# Mutating an antibody Fv against a DUF1127 protein

The Fv covered a mostly helical surface of a DUF1127 domain-containing protein from Rhodobacterales, where leucines and isoleucines lay among charged side chains and exposed backbone. All structures and binding outcomes here were computed, not measured.

Target: MAQVINFPSATTTSGFGHGLFSAIARAVADYRLFLRTLTELRALNDRELRDLGISRYSIREIAYDSVYGR

Starting Fv: VH: QVQLKQSGPGLVQPGGSLSITCTVSGFPLTGYNVHWVRQSPGKGLEWLGVIWSDDDTRYNTPFTSRLSINKDNSKSQVFFKMNSLQSNDTAIYYCARVNRHGYVNLVYWGQGTLVTVSA VL: DIQMTQSPVILSVSPGERVSFSCRASQSLIFFQHWYQQRTNGSPRLLIKYLRSLESGIPSRFSGSGSGTDFTLSINSVESEDIADYYCQQVGPGSYTFGAGTKLELK

Numbering runs sequentially along each chain. Binder residues are marked VH or VL; unmarked residues are the target's. Each mutant was compared with the parent sequence, the best design up to that point.

## 1. VH Y103W; VL R52W, G94Y

VH Tyr103 lay against Ile62 and hydrogen-bonded to Asp65, VL Arg52 formed a salt bridge with Asp30, and the VL Gly94 backbone bonded to Asp51. Predicted affinity was much lower. No reliable pose emerged, perhaps because bulky rings had replaced polar contacts at separate sites.

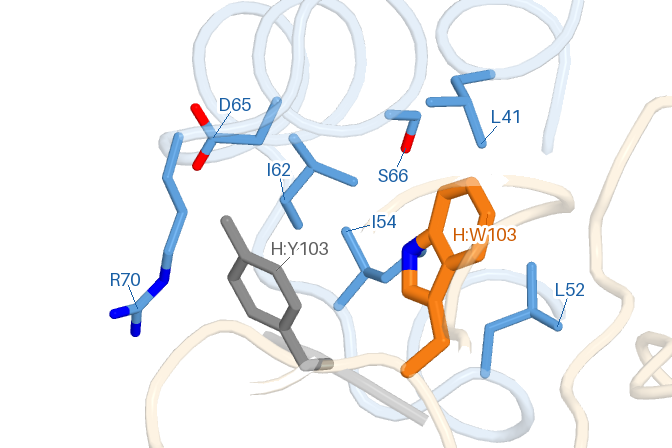
VH Y103W near Ile62 and Asp65, with the old side chain gray, the new one orange and target residues blue. Dashes in these pictures mark polar contacts in a single prediction; the description keeps to bonds found in a majority of the models.

## 2. VH R58F; VL L29M, G94K, Y96V

VH Arg58 paired with Asp51 but sat near the like-charged Arg47. VL Leu29 grazed Arg36, while VL Gly94 and VL Tyr96 hydrogen-bonded to Asp51. This mutant had far lower predicted affinity and could not be placed confidently. Disturbing several partners of Asp51 together was a plausible cause.

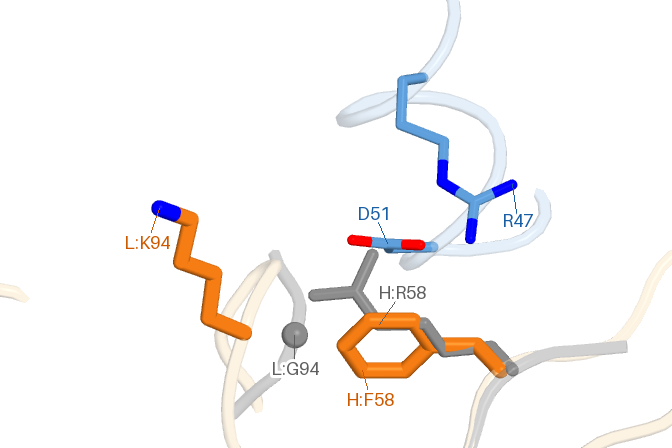
VL G94K and VH R58F near Arg47 and Asp51, overlaid on the parent's pose.

## 3. VH G102K, Y103K; VL F32L

VH Gly102 bonded backbone to backbone with Gly53, VH Tyr103 touched Ile62 and Asp65, and VL Phe32 nestled among Leu41, Ile54, Ile62 and Ser66. Predicted affinity fell. The pose was uncertain, but losing both rings may have left a hydrophobic patch poorly covered.

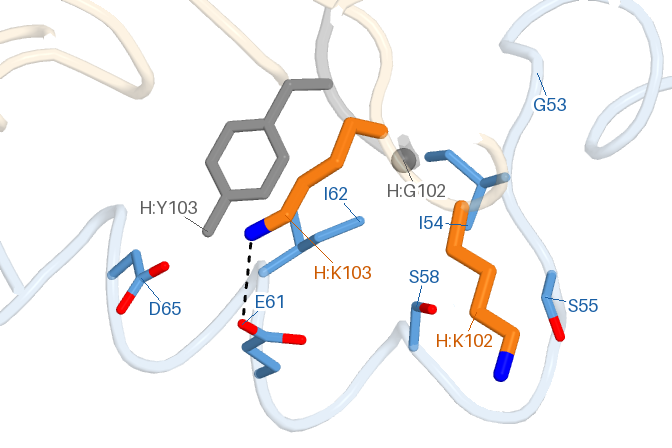
VH Y103K and G102K near Gly53, Ile62 and Asp65.

## 4. VL L29F, F31L, S53K, Y96W

VL Leu29 skimmed Arg36, and VL Phe31 covered Glu40, Leu41 and Leu44. VL Ser53 hardly reached Asp65, Gly69 and Arg70, and VL Tyr96 bonded to the Asp51 backbone. Predicted affinity was higher, and this became the parent sequence.

VL Lys53 hydrogen-bonded to the backbone of Val67 and Gly69, while VL Trp96 both packed against Leu52 and bonded to its backbone. VL Leu31 kept Glu40 and Leu41; VL Phe29 made no lasting contact. Lysine's reach toward the carbonyls at the helix end and tryptophan's broad face probably helped, though neither was tested alone.

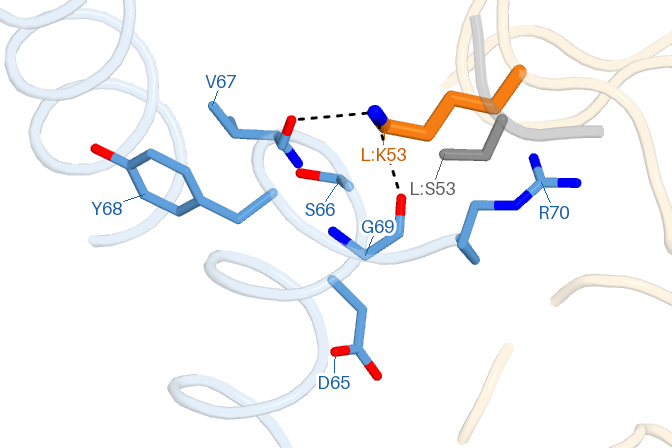
VL S53K beside Ser66, Val67 and Gly69.

## 5. VH N33I, V50L, G102R; VL G94N

The VH Gly102 backbone now bonded to Ser55. VH Asn33, VH Val50 and VL Gly94 only brushed Gly53, Arg50 and Leu52, respectively. The mutations lowered predicted affinity sharply. VH Arg102 found no stable partner, the other replacements stayed marginal, and VH Trp52 lost Ile54 and Ser55. A long side chain may have kept CDR-H3 from approaching the target's backbone.

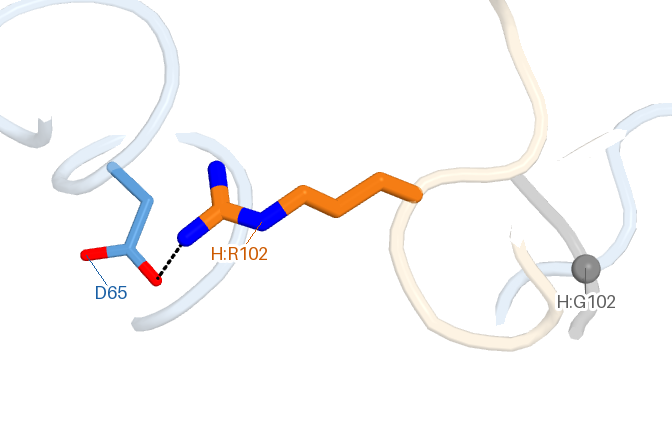
VH G102R and Asp65, with the parent overlaid on the mutant's pose.

## 6. VH W52F, G102D; VL L31M, S95K

VH Trp52 bonded to the Arg50 backbone and covered Arg50 and Gly53 through Ser55. VH Gly102 held Ser55, VL Leu31 touched Glu40 and Leu41, and VL Ser95 grazed Leu52. Predicted affinity came out much lower. VH Phe52, lacking a hydrogen-bond donor in its ring, kept only the Arg50 packing, and the other replacements made no steady contact. VH Arg100 also lost salt bridges to Glu61 and Asp65, so the damage seemed widespread.

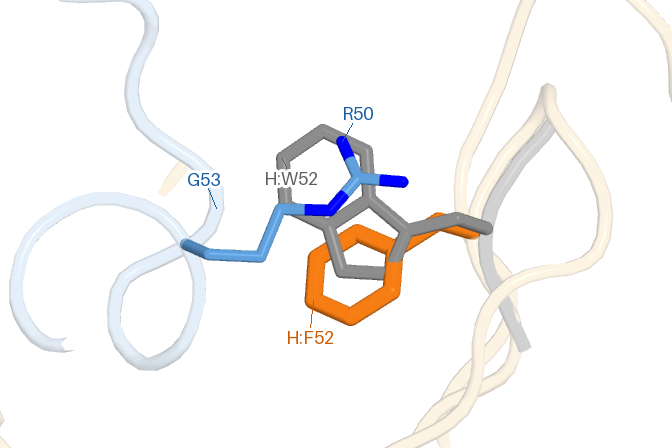
VH W52F near Arg50 and Gly53, with the parent overlaid on the mutant's pose.

## 7. VH W52F, Y103N; VL K53Q

VH Trp52 held Arg50 and the Gly53 loop, VH Tyr103 lay across Ser58, Glu61, Ile62 and Asp65, and VL Lys53 bonded to Val67 and Gly69. Predicted affinity dropped steeply. In a shifted pose, VH Asn103 kept only the Asp65 bond, and VL Gln53 still found backbone partners. VH Phe52 again lacked the Arg50 bond, and VH Arg100 moved near Arg70, a possible source of repulsion.

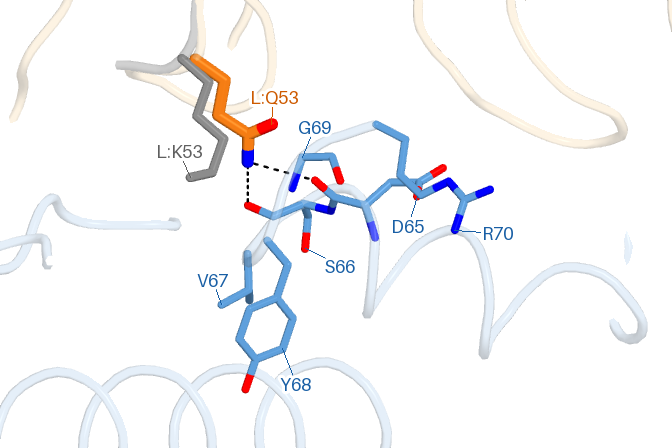
VL K53Q near Asp65, Ser66 and Gly69, with the parent overlaid on the mutant's pose.

## 8. VH N33D, R58T, G102F

VH Asn33 brushed Gly53, VH Arg58 leaned on Arg50 and paired with Asp51, and VH Gly102 bonded to Ser55. The result was far lower predicted affinity. VH Asp33 had no steady partner, VH Thr58 scarcely reached Asp51, and VH Phe102 traded the backbone bond for packing on Ile62. That packing apparently could not offset the lost polar contacts.

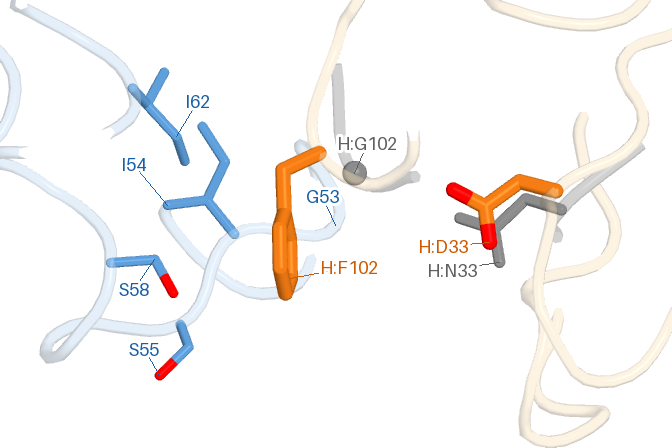
VH G102F and N33D near Gly53, Ser55 and Ile62, with the parent overlaid on the mutant's pose.

## 9. VH R58E; VL K49Y, W96L

VH Arg58 paired with Asp51, the framework residue VL Lys49 bonded to the Arg70 backbone, and VL Trp96 held Leu52. Predicted affinity was again much lower, with no dependable pose. Glutamate would be expected to repel Asp51, and leucine could not reproduce tryptophan's hydrogen bond.

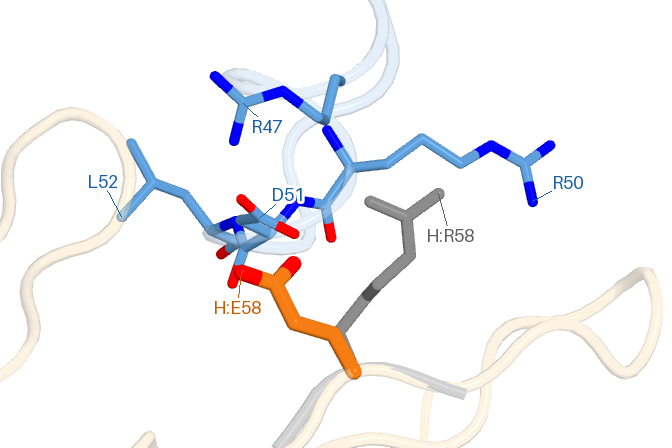
VH R58E near Arg47, Arg50 and Asp51, overlaid on the parent's pose.

## 10. VL Y50N, G94A, S95I

VL Tyr50 rested on Ser66, while VL Gly94 and VL Ser95 lightly touched Leu52. This combination lowered predicted affinity. The pose moved: VL Asn50 bonded to the Ser66 backbone, VL Ala94 grazed Asp51, VL Ile95 made no steady contact, and VH Trp52 left the Gly53 loop. The new hydrogen bond was perhaps a poor exchange for aromatic packing.

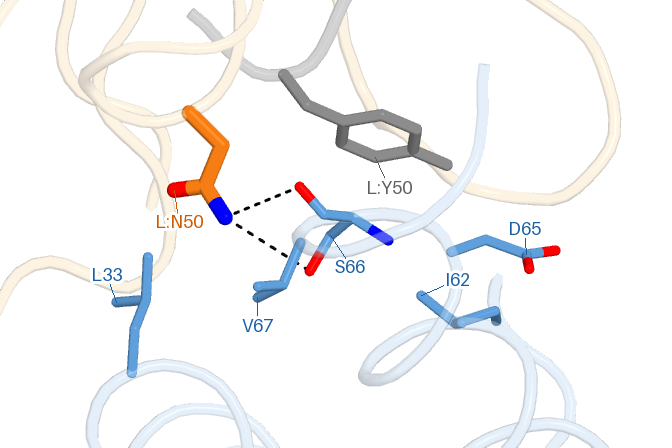
VL Y50N beside Asp65, Ser66 and Val67.

## 11. VH G102Q, V104W; VL Y50N, R52W

VH Gly102 bonded to Ser55, VH Val104 touched Ile54, VL Tyr50 covered Ser66, and VL Arg52 skimmed Asp30, Leu33 and Val67. Predicted affinity fell a long way. No trustworthy pose was found, although crowding between the enlarged CDR-H3 and the Ile54 loop was one possible explanation.

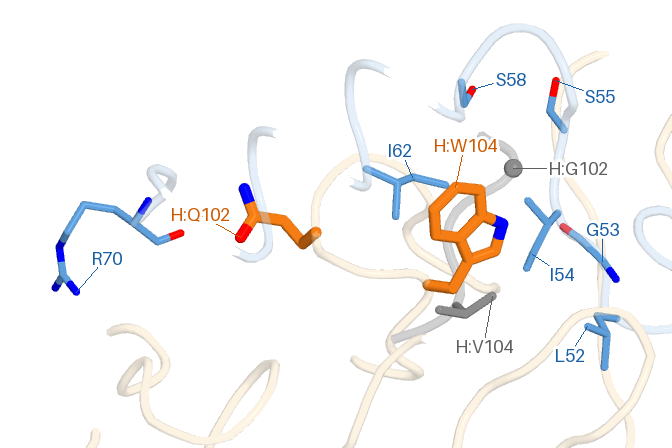
VH V104W and G102Q near Ile54 and Ser55, overlaid on the parent's pose.

## 12. VH Y103N; VL F29L, L31P

VH Tyr103 spanned Ser58, Glu61, Ile62 and Asp65, VL Phe29 had no steady partner, and VL Leu31 touched Glu40 and Leu41. Predicted affinity rose, making this the new parent sequence.

The pose shifted. VL Pro31 settled against Leu33, Arg36 and Thr37, the restored VL Leu29 bonded to Arg36 through its backbone, and VL Leu51 gained Leu33. Proline may have shaped CDR-L1 to fit this helix. VH Asn103 made no stable contact, so the tyrosine seemed dispensable in this arrangement.

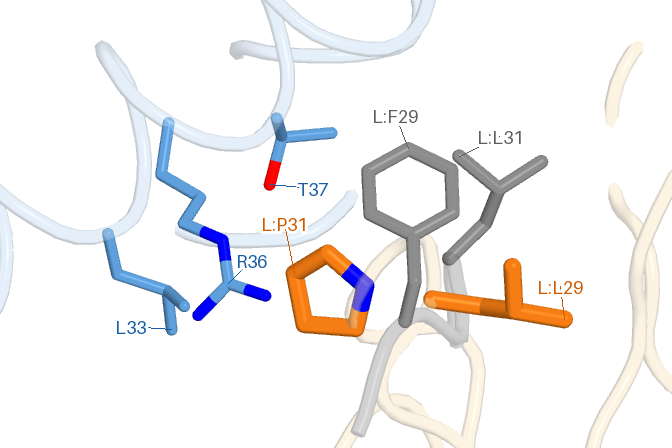
VL L31P and F29L near Leu33, Arg36 and Thr37, with the parent overlaid on the mutant's pose.

## 13. VH W52D, R58K; VL G92Y

VH Trp52 now lay against Arg50 and Asp51. VH Arg58 paired with Asp51 while close to Arg47, and VL Gly92 grazed Leu52. The mutant had higher predicted affinity and was carried forward.

VH Asp52 formed a salt bridge with Arg50, and VH Lys58 packed against Asp51 without the close approach to Arg47. VL Tyr92 only brushed Glu48 and Leu52, but VL Pro93 and VL Trp96 gained packing on Leu52. Better charge matching was a likely contributor, though no mutation was isolated.

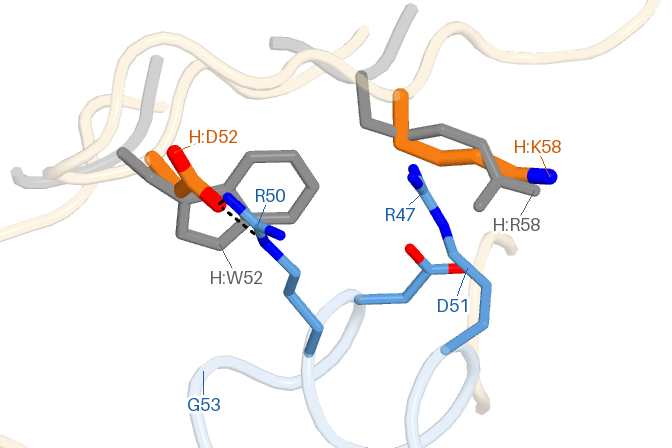
VH W52D and R58K near Arg47, Arg50 and Asp51.

## 14. VL I30A, V91N, P93F

VL Ile30 touched Glu40, VL Val91 skimmed Leu52, and VL Pro93 fitted against Leu44, Glu48 and Leu52. Predicted affinity was far lower. VL Ala30 lost its contact, VL Asn91 remained marginal, and VL Phe93 kept only the leucines. The pose shifted and VH Asp56 lost a salt bridge to Arg47, suggesting that the light-chain changes had unsettled the heavy chain too.

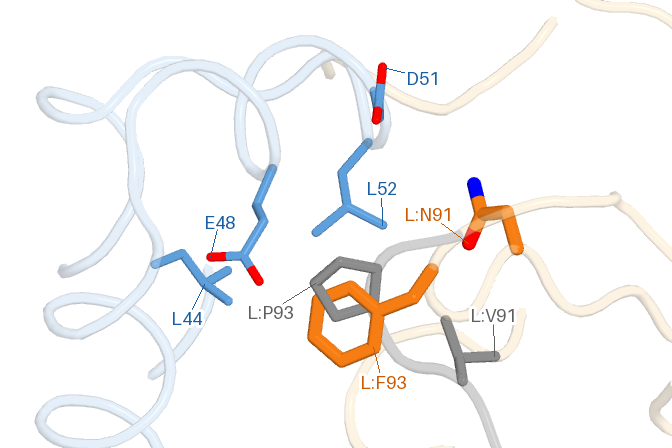
VL P93F and V91N near Leu44, Glu48 and Leu52.

## 15. VH D52F; VL I30R, R52S

VH Asp52 paired with Arg50, VL Ile30 rested on Glu40, and VL Arg52 paired with Asp30. Predicted affinity went down. In an altered pose, VH Phe52 lay on Asp51 and Gly53, VL Arg30 touched Leu33 and bonded to Thr37, and VL Ser52 had no steady partner. Losing both salt bridges, plus that of VH Asp56 with Arg47, probably outweighed the new contacts.

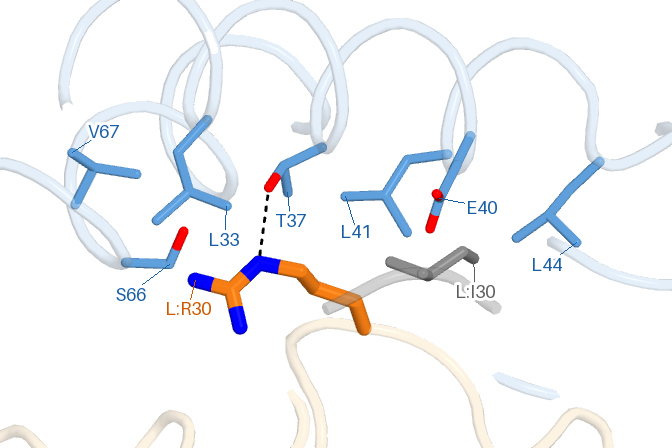
VL I30R near Leu33, Thr37 and Glu40.

## What this target wants from a binder

Mutant 13 was the best design, with a confidently modelled interface and much higher predicted affinity than the start. It carried VH W52D, R58K and Y103N, and VL F31P, S53K, G92Y and Y96W.

Final Fv: VH: QVQLKQSGPGLVQPGGSLSITCTVSGFPLTGYNVHWVRQSPGKGLEWLGVIDSDDDTKYNTPFTSRLSINKDNSKSQVFFKMNSLQSNDTAIYYCARVNRHGNVNLVYWGQGTLVTVSA VL: DIQMTQSPVILSVSPGERVSFSCRASQSLIPFQHWYQQRTNGSPRLLIKYLRKLESGIPSRFSGSGSGTDFTLSINSVESEDIADYYCQQVYPGSWTFGAGTKLELK

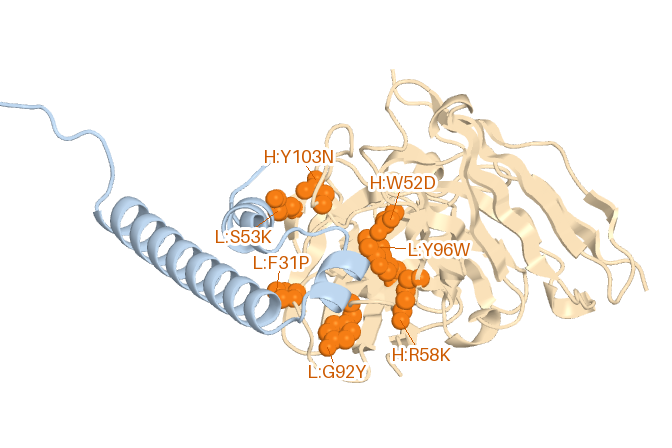
The final complex, with the target pale blue, the binder pale orange and side chains that differ from the start as orange spheres.

The predictions favored matched charges: aspartates at VH 52 and 56 facing Arg50 and Arg47, lysine at VH 58 beside Asp51, and arginine at VL 52 opposite Asp30. Lysines at VL 49 and 53 suited the exposed backbone at the target's C-terminal end.

For packing, they favored VL Ile30, Pro31, Phe32 and Leu51 along the helix from Leu33 to Leu41, VL Pro93 and Trp96 around Leu52, and VL Tyr50 on Ser66.

They argued against replacing VH Gly102 or VL Gly94, putting phenylalanine at VH 52, removing the positive charge at VH 58 or VL 52, and shrinking the ring at VL 96 to an aliphatic side chain. Every mutant combined several mutations, so these single-position preferences remain inferences.